Researcher: The target is a bacterial transcription activator effector binding domain-containing protein from Eubacteriales.

Target sequence: MLKPYIVEKGVMRFVGRSAKMGGTKPTGEDIGSLFQNRSEIFEKVPNPVDDKFYGITINFCNSSKDSRQDYWLCKEVTCFWSGGETGKIERLKTDMETLVLPATRWLYIPTRYDDPFVRSLSPEEFKGDPSYLTPYVYGWGCLWLKENGYERQDYPIELEIYGLQDGYEKDNGGPGADLTLAIPLV

Starting minibinder: MLEVLFSKGTTFIARVNGVLVIKPIPRRLADNPDVIAEYDPEEDTLVLRYEGRVVSEIPLSPRRR

Predicted complex (target, then binder):
């Protein structure tokens, strides 16, 4: 039922804020607070590529004792400096954080949480908040890659892309995707 | 100002002038201590070298002109 597709992306540059979870001393900011404050965060992003925004997970897992996960709420930018497209390079003067991801092939998985197929991916005990379904869609995507002769990249990055048009049932007269999930491939 | 934050397997993560950068390393060079990370300020580029050769690079800013 899901209709994933492969996208080749060049280097992507992001500005936003992160929640640092796990490890020895996580910060007080969490994913919920990032979303609650997203308008304020996005207002401070220079040179956004478009109106889309991203939730980016970076897993620093080495072992169960020292696992760490960063979650970024951010927008893709054309450059980090002020002054738009032709501005000079300057350091950001706010508490905003910056991230560069390498040129990568991605499996894009347009997703709706109310889709019966998506809900069928989870164990029955996860009948609460539909947003917990995201890991099972990533798992399905990894199987899809293997079955179609692809290999997931080893580095532990996953994207949640909000505002991507034409990703899902839109061509069938239904609503578009809630988000597009992305995993990297070799 | 190059600070290596994580280097395990095929994943390399560093902070370069305050920018967090993630770069995959070729599998044959995974966990190889002779891979050297360098920052090229003229190109604003993180460069990974092995035996004098560039094996990976990532520009932090768009190419000028």

Modeller: All structures and binding effects here are model predictions, so experiments might show something different.

Researcher: Will T10K let the binder engage the target more strongly?

Modeller: No, it is predicted to engage far less strongly. The binder's T10 sits in a loop and hydrogen bonds to the target's D154. Lysine might seem a natural partner for an aspartate, but with it the binder cannot be placed reliably on the target, so there are no new contacts to interpret. The starting design remains the template, the best so far and the basis for the next mutant.

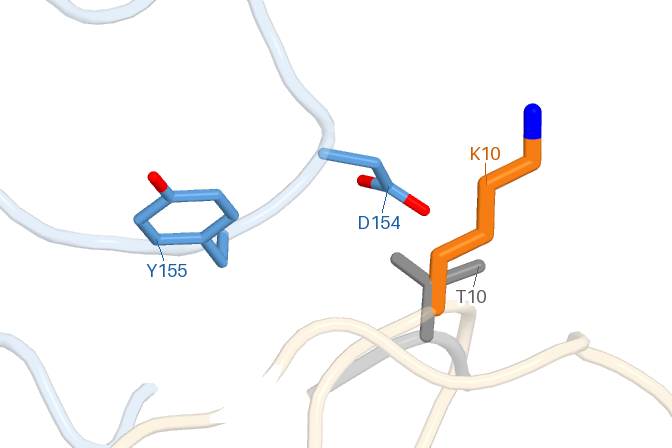
T10K is shown near the target's D154 and Y155, with the old side chain gray, the new one orange and target residues blue. Dashes in these pictures mark polar contacts in a single prediction; some don't hold up in repeat predictions, and the text doesn't count them.

Researcher: Is the interaction likely to be reinforced by V19T?

Modeller: Yes, the prediction is that it is greatly reinforced. In the binder's third strand, V19 rests against the target's F80, T98 and V100. Threonine stays against F80 and T98, exchanges V100 for L99, and adds a hydrogen bond to T98. It has nearly the shape of valine, so it probably fills the same space while offering a hydroxyl to a polar neighbour. Elsewhere, the binder's R27 gains a salt bridge with the target's D154, and the binder's G18 loses its backbone hydrogen bond to T98. This mutant becomes the template.

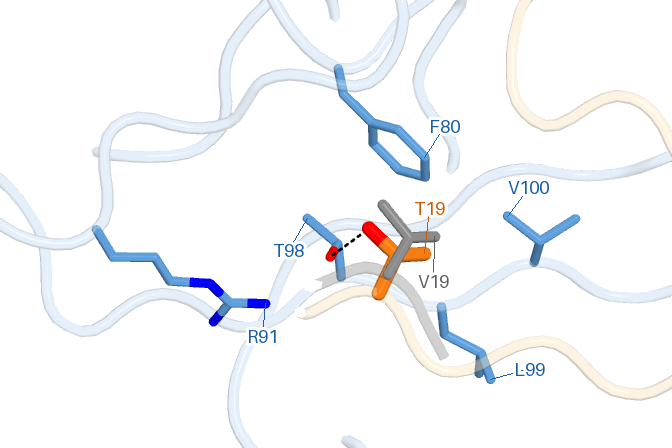
V19T is shown with the target's F80, R91, T98, L99 and V100.

Researcher: Does F6E make this a weaker binder?

Modeller: Yes, a much weaker one in the prediction. F6, in the binder's first strand, lies against the target's F60 and N62. Glutamate leaves both, instead touching the target's C61 and hydrogen bonding to its backbone. The binder's K8 loses its hydrogen bond to the N62 backbone, and its V21 and P24 lose target contacts too. The gains, including a salt bridge from the binder's D44 to the target's R91, apparently fail to compensate. The template keeps F6.

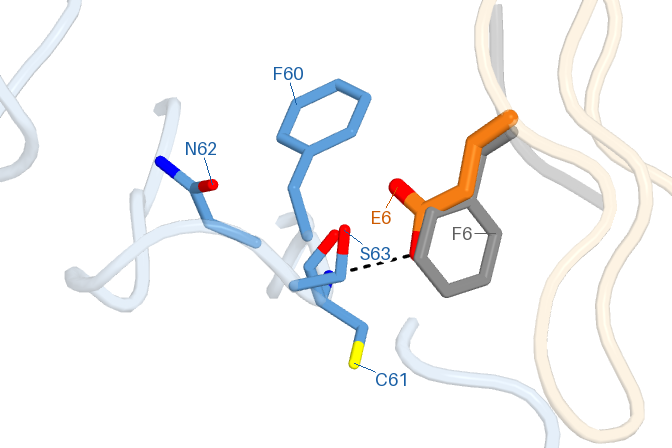
F6E is shown with the target's F60, C61, N62 and S63.

Researcher: Can R28Y be regarded as beneficial for engaging the target?

Modeller: No, it is predicted to be highly detrimental. R28 is in a binder loop and has no lasting contact with the target, yet tyrosine there leaves the placement of the binder uncertain. The contacts do not explain this, and the replacement is dropped.

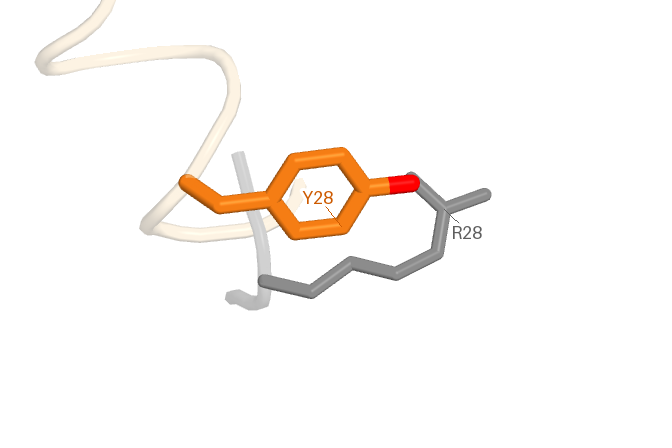
R28Y is shown, with no target residue near enough to be drawn.

Researcher: Will F6M give stronger engagement?

Modeller: No, the modelled engagement is far weaker. Methionine is hydrophobic but flexible, and it only grazes the target's F60, where the binder's phenylalanine meets both F60 and N62. The binder's T10 gains contact with the target's D154, but its K8 loses the hydrogen bond to N62, its R27 loses a salt bridge with the target's E151, and its I58 leaves the target's V11. Hydrophobicity alone seems insufficient at position 6. The template is unchanged.

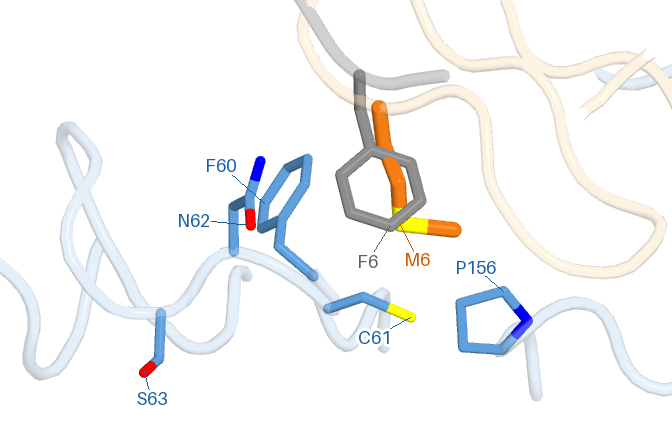
F6M is shown with the target's F60, C61, N62, S63 and P156.

Researcher: Is E57V likely to reinforce the interaction?

Modeller: No, it is expected to undermine it severely. E57, in the binder's sixth strand, does not consistently reach the target. Valine generally suits strands, but this mutant yields no trustworthy arrangement of the complex, and the contacts offer no reason. E57 stays.

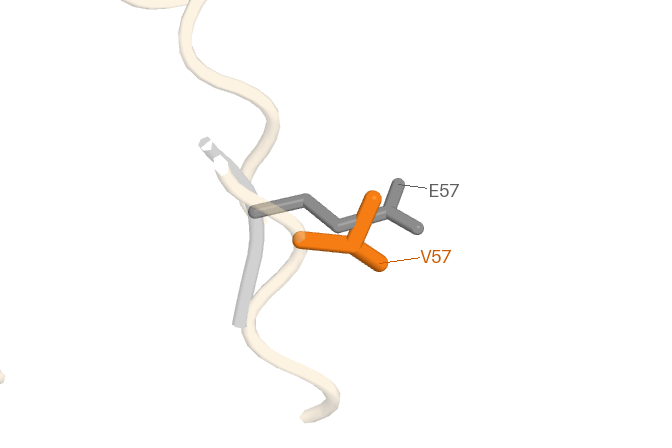
E57V is shown, with no target residue within drawing range.

Researcher: Would you tell me whether F6E together with V47R makes a weaker binder?

Modeller: Not weaker; it is predicted to be stronger, in fact. The binder's E6 again touches the target's C61 and hydrogen bonds to its backbone, but now it also retains the contact with F60. The binder's K8 still loses its bond to N62, while its N17 gains a backbone hydrogen bond to the target's R91 and its I22 reaches the target's P102. Position 47, in the fifth strand, stays clear of the target as either valine or arginine.

Since F6E alone does badly on the same template, R47 appears to change how well the glutamate is accommodated, by some indirect route. There is no mutant with V47R alone to show its own worth. Both replacements enter the template.

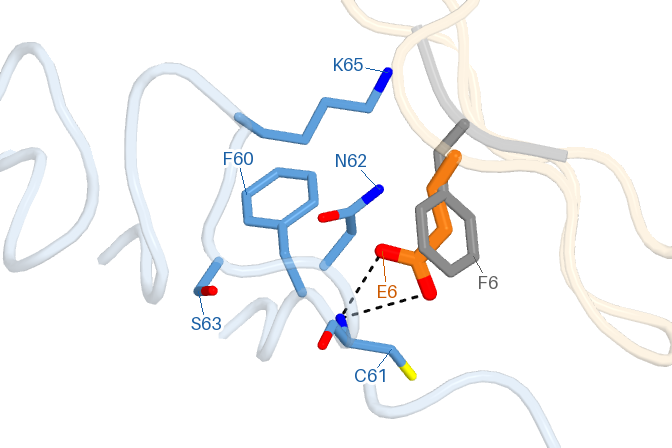
F6E, from the mutant that also carries V47R, is shown with the target's F60, C61, N62, S63 and K65.

Researcher: On this template, is T10K beneficial?

Modeller: No, the prediction has it as detrimental. This time the binder's lysine does lie against the target's D154 and forms a salt bridge in place of threonine's hydrogen bond, but the binder's E6 loses touch with the target's F60. Both lysine mutants suggest that a short hydroxyl side chain suits this loop better than a long charged one. T10 is kept.

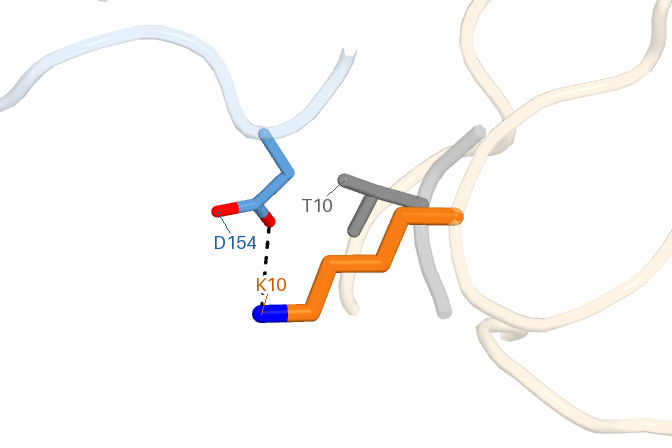
T10K is shown with the target's D154.

Researcher: Will P59W let the binder hold the target more strongly?

Modeller: No, less strongly, as modelled. P59, in the binder's sixth strand, hydrogen bonds through its backbone to the target's R13. Tryptophan preserves that bond, but its large ring finds no new partner, and the binder's N17 loses its bond to the target's R91. Proline's rigidity may help position this stretch of backbone. It stays in the template.

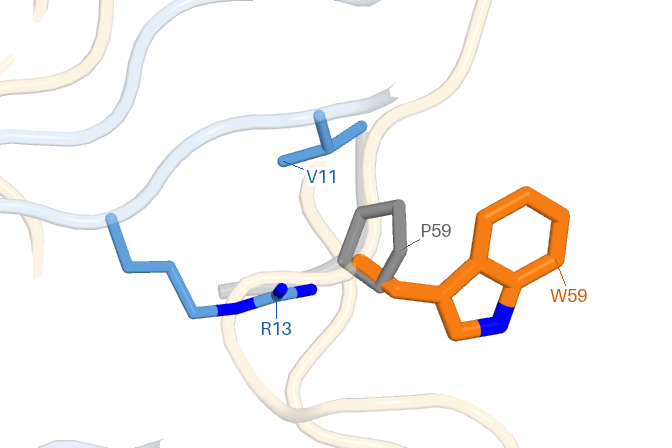
P59W is shown with the target's V11 and R13.

Researcher: Are L20F and E43A together likely to reinforce the interaction?

Modeller: No, they are predicted to undermine it greatly. The binder's L20 nestles against the target's W72 and L99, while its backbone pairs with T98 and V100 as in a beta sheet. Phenylalanine keeps the pairing and W72 but loses L99, so a flat ring may fit less well than branched leucine. Binder loop position 43 has no persistent target contact before or after. The two effects cannot be separated, and neither replacement is kept.

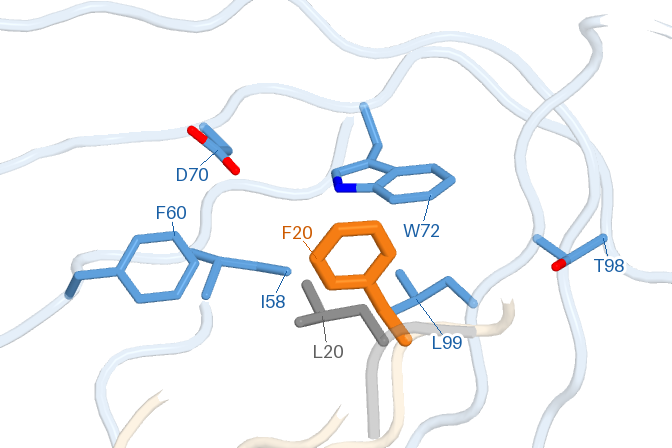
L20F, from the mutant that also carries E43A, is shown with the target's I58, F60, D70, W72, T98 and L99.

Researcher: Is the binder weaker with I58D?

Modeller: Yes, it is computed to be weaker. The binder's I58, in the sixth strand, covers a hydrophobic patch made of the target's V11, V100 and P102. Aspartate reaches only V11, and its charge is probably unwelcome on such a nonpolar surface. The binder's N17, D44 and P62 also lose their contacts with the target's R91, I89 and W81, respectively. The template keeps isoleucine.

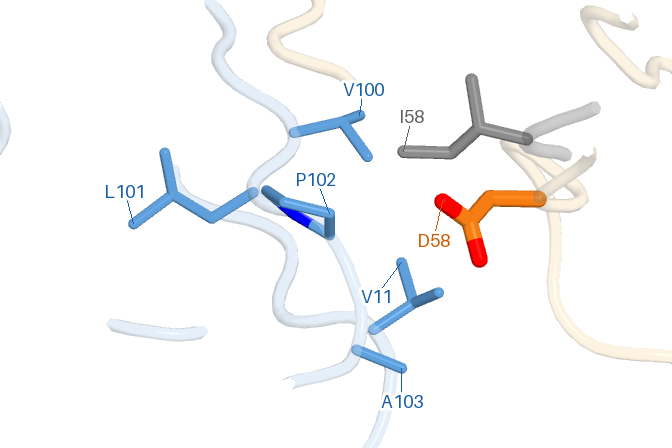
The binder's I58D is shown with the target's V11, V100, L101, P102 and A103.

Researcher: Can K23V be considered beneficial?

Modeller: Yes, it is predicted to be beneficial. K23, in the binder's third strand, only brushes the target's P102, and valine makes no regular target contact. The gains are elsewhere: the binder's T10 adds a backbone hydrogen bond to the target's D154, its T11 meets P156, and its D44 trades contact with I89 for a salt bridge with R91. The binder's N17 loses its bond to R91. Valine favors strand geometry, so it may steady the strand that pairs with the target. This mutant is the new template.

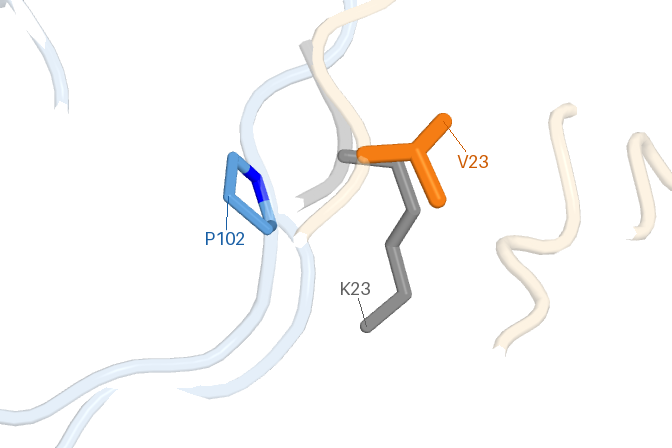
K23V is shown with the target's P102.

Researcher: Will R27E make the binder engage more strongly?

Modeller: No, about as strongly, according to the prediction. The binder's loop residue R27 forms a salt bridge with the target's E151, whereas glutamate settles on no target partner. That the charge can be reversed so cheaply suggests the bridge contributes little. With nothing gained, the template retains R27.

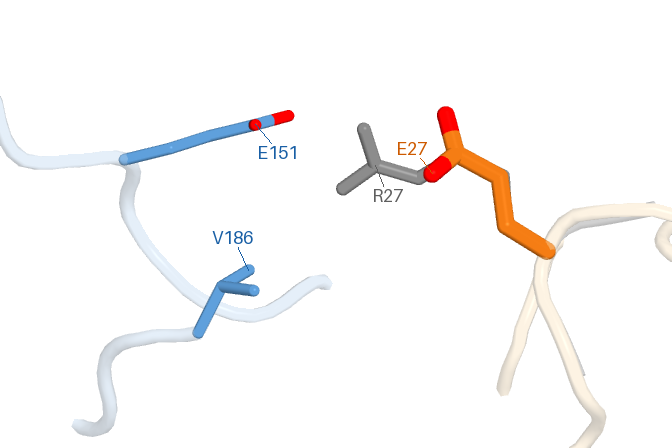
R27E is shown with the target's E151 and V186.

Researcher: Is T19Y likely to strengthen the interaction?

Modeller: No, it is expected to weaken it greatly. The binder's tyrosine still touches the target's F80 and T98 and extends to I89 and R91, but it gives up L99 and the hydrogen bond to T98. Threonine outdoes both valine and tyrosine, which suggests that this site rewards a compact side chain with a hydroxyl close to the backbone. T19 stays.

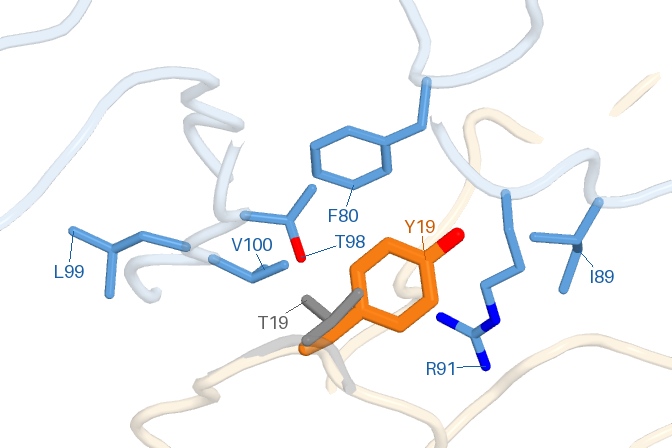
T19Y is shown with the target's F80, I89, R91, T98, L99 and V100.

Researcher: Do E6S and L60R together make a weaker binder?

Modeller: Yes, the modelled binding is weaker. Serine at binder position 6 just skims the target's F60 and loses glutamate's contact and hydrogen bond with C61, perhaps because it is too short. At binder loop position 60, arginine keeps leucine's backbone hydrogen bond to the target's R13 and adds nothing. The binder's K8 also leaves C61, and its D44 loses the salt bridge with the target's R91. Either replacement could be responsible, and both are discarded.

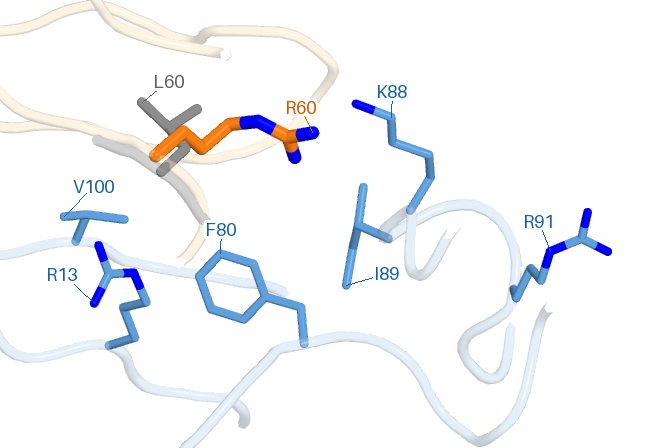
L60R, from the mutant that also carries E6S, is shown with the target's R13, F80, K88, I89, R91 and V100.

Researcher: Is T11S beneficial for engagement?

Modeller: No, it is predicted to be inconsequential. In the binder's second strand, T11 rests on the target's P156, and serine rests on the adjacent Y155 instead. The binder's I22 loses contact with the target's I58, and its D44 loses the bridge to R91, without an appreciable net effect. Either small hydroxyl side chain seems acceptable, and the template keeps T11.

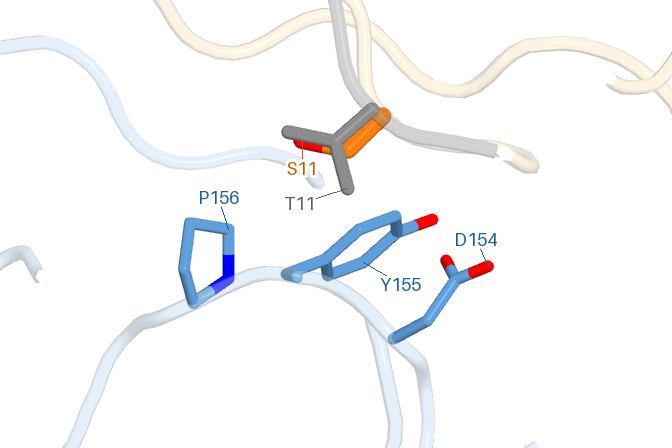
T11S is shown with the target's D154, Y155 and P156.

Researcher: Will V21Y let the binder grip the target more strongly?

Modeller: No, the predicted grip is much weaker. Valine and tyrosine at this third-strand position both touch the target's V100. With tyrosine, though, the binder's T19 loses the target's L99, its I58 loses V100 and its P62 loses C79, while its L60 gains F80. The bulky ring plausibly disturbs how its neighbours sit on the target. V21 remains.

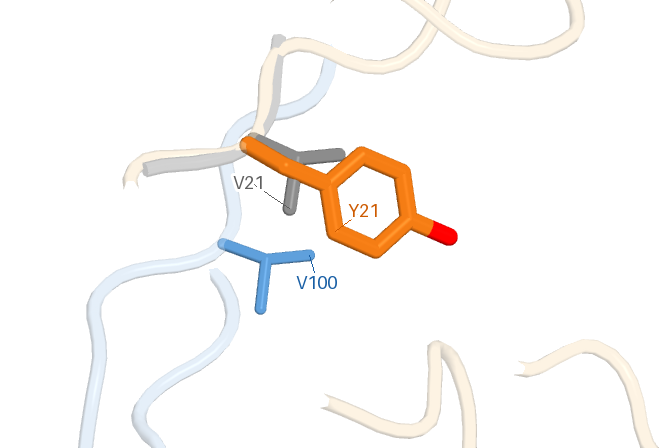
V21Y is shown with the target's V100.

Researcher: Is the interaction likely to be reinforced by I22Y with P24W?

Modeller: No, it is likely undermined, going by the prediction. Both lie in the binder's third strand. Tyrosine keeps isoleucine's contacts with the target's I58, L101, P102 and I157, along with the backbone pairing to V100. Tryptophan keeps proline's contact with P102 but swaps the target's Y155 for Q153. Further away, the binder's E6 lets go of the target's C61 and its T11 leaves P156. The added bulk may shift the binder, though neither replacement can be singled out. Neither is kept.

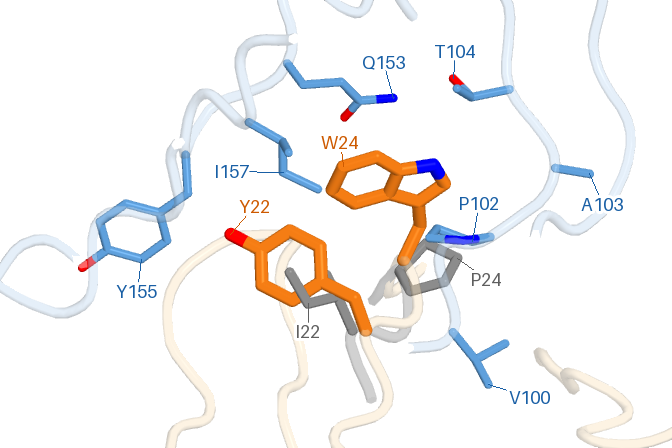
I22Y and P24W are shown with the target's V100, P102, A103, T104, Q153, Y155 and I157.

Researcher: Which design is best overall?

Modeller: The template carrying F6E, V19T, K23V and V47R. It is predicted to bind far better than the starting design, and its interface is modelled with confidence.

Final sequence: MLEVLESKGTTFIARVNGTLVIVPIPRRLADNPDVIAEYDPEEDTLRLRYEGRVVSEIPLSPRRR

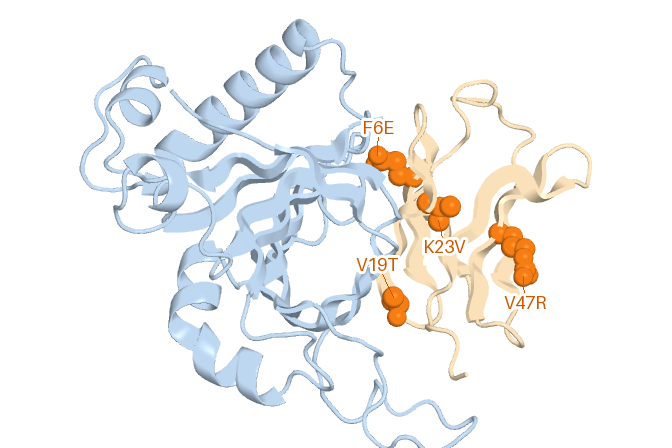
The whole final complex is shown with the target pale blue, the binder pale orange and the side chains that differ from the start as orange spheres.

Researcher: What does this target want from a binder?

Modeller: The predictions favor a binder strand that pairs, through the backbone of L20 and I22, with the target's T98 and V100. Along it they favor compact side chains: threonine at 19 to hydrogen bond with the target's T98, leucine at 20 against W72 and L99, valine at 21 against V100, and isoleucine at 22 among the target's I58, L101, P102 and I157. Valine at 23 appears to help indirectly, and proline at 24 meets P102 and Y155.

Around that strand, they favor a hydrophobic residue at binder position 58 over the target's V11, V100 and P102, with the backbone of binder residues 59 to 61 bonding to R13. On the other flank, they favor threonine at binder position 10 for the target's D154, and contact from position 6 with the target's F60, made by phenylalanine or by glutamate accompanied by R47.

They disfavor aromatic replacements along the pairing strand, aspartate at binder position 58, tryptophan at 59 and lysine at 10, even when it forms a salt bridge. They also counsel care with residues that make no target contact, since replacing the binder's R28 or E57 is enough to leave the predicted complex in doubt.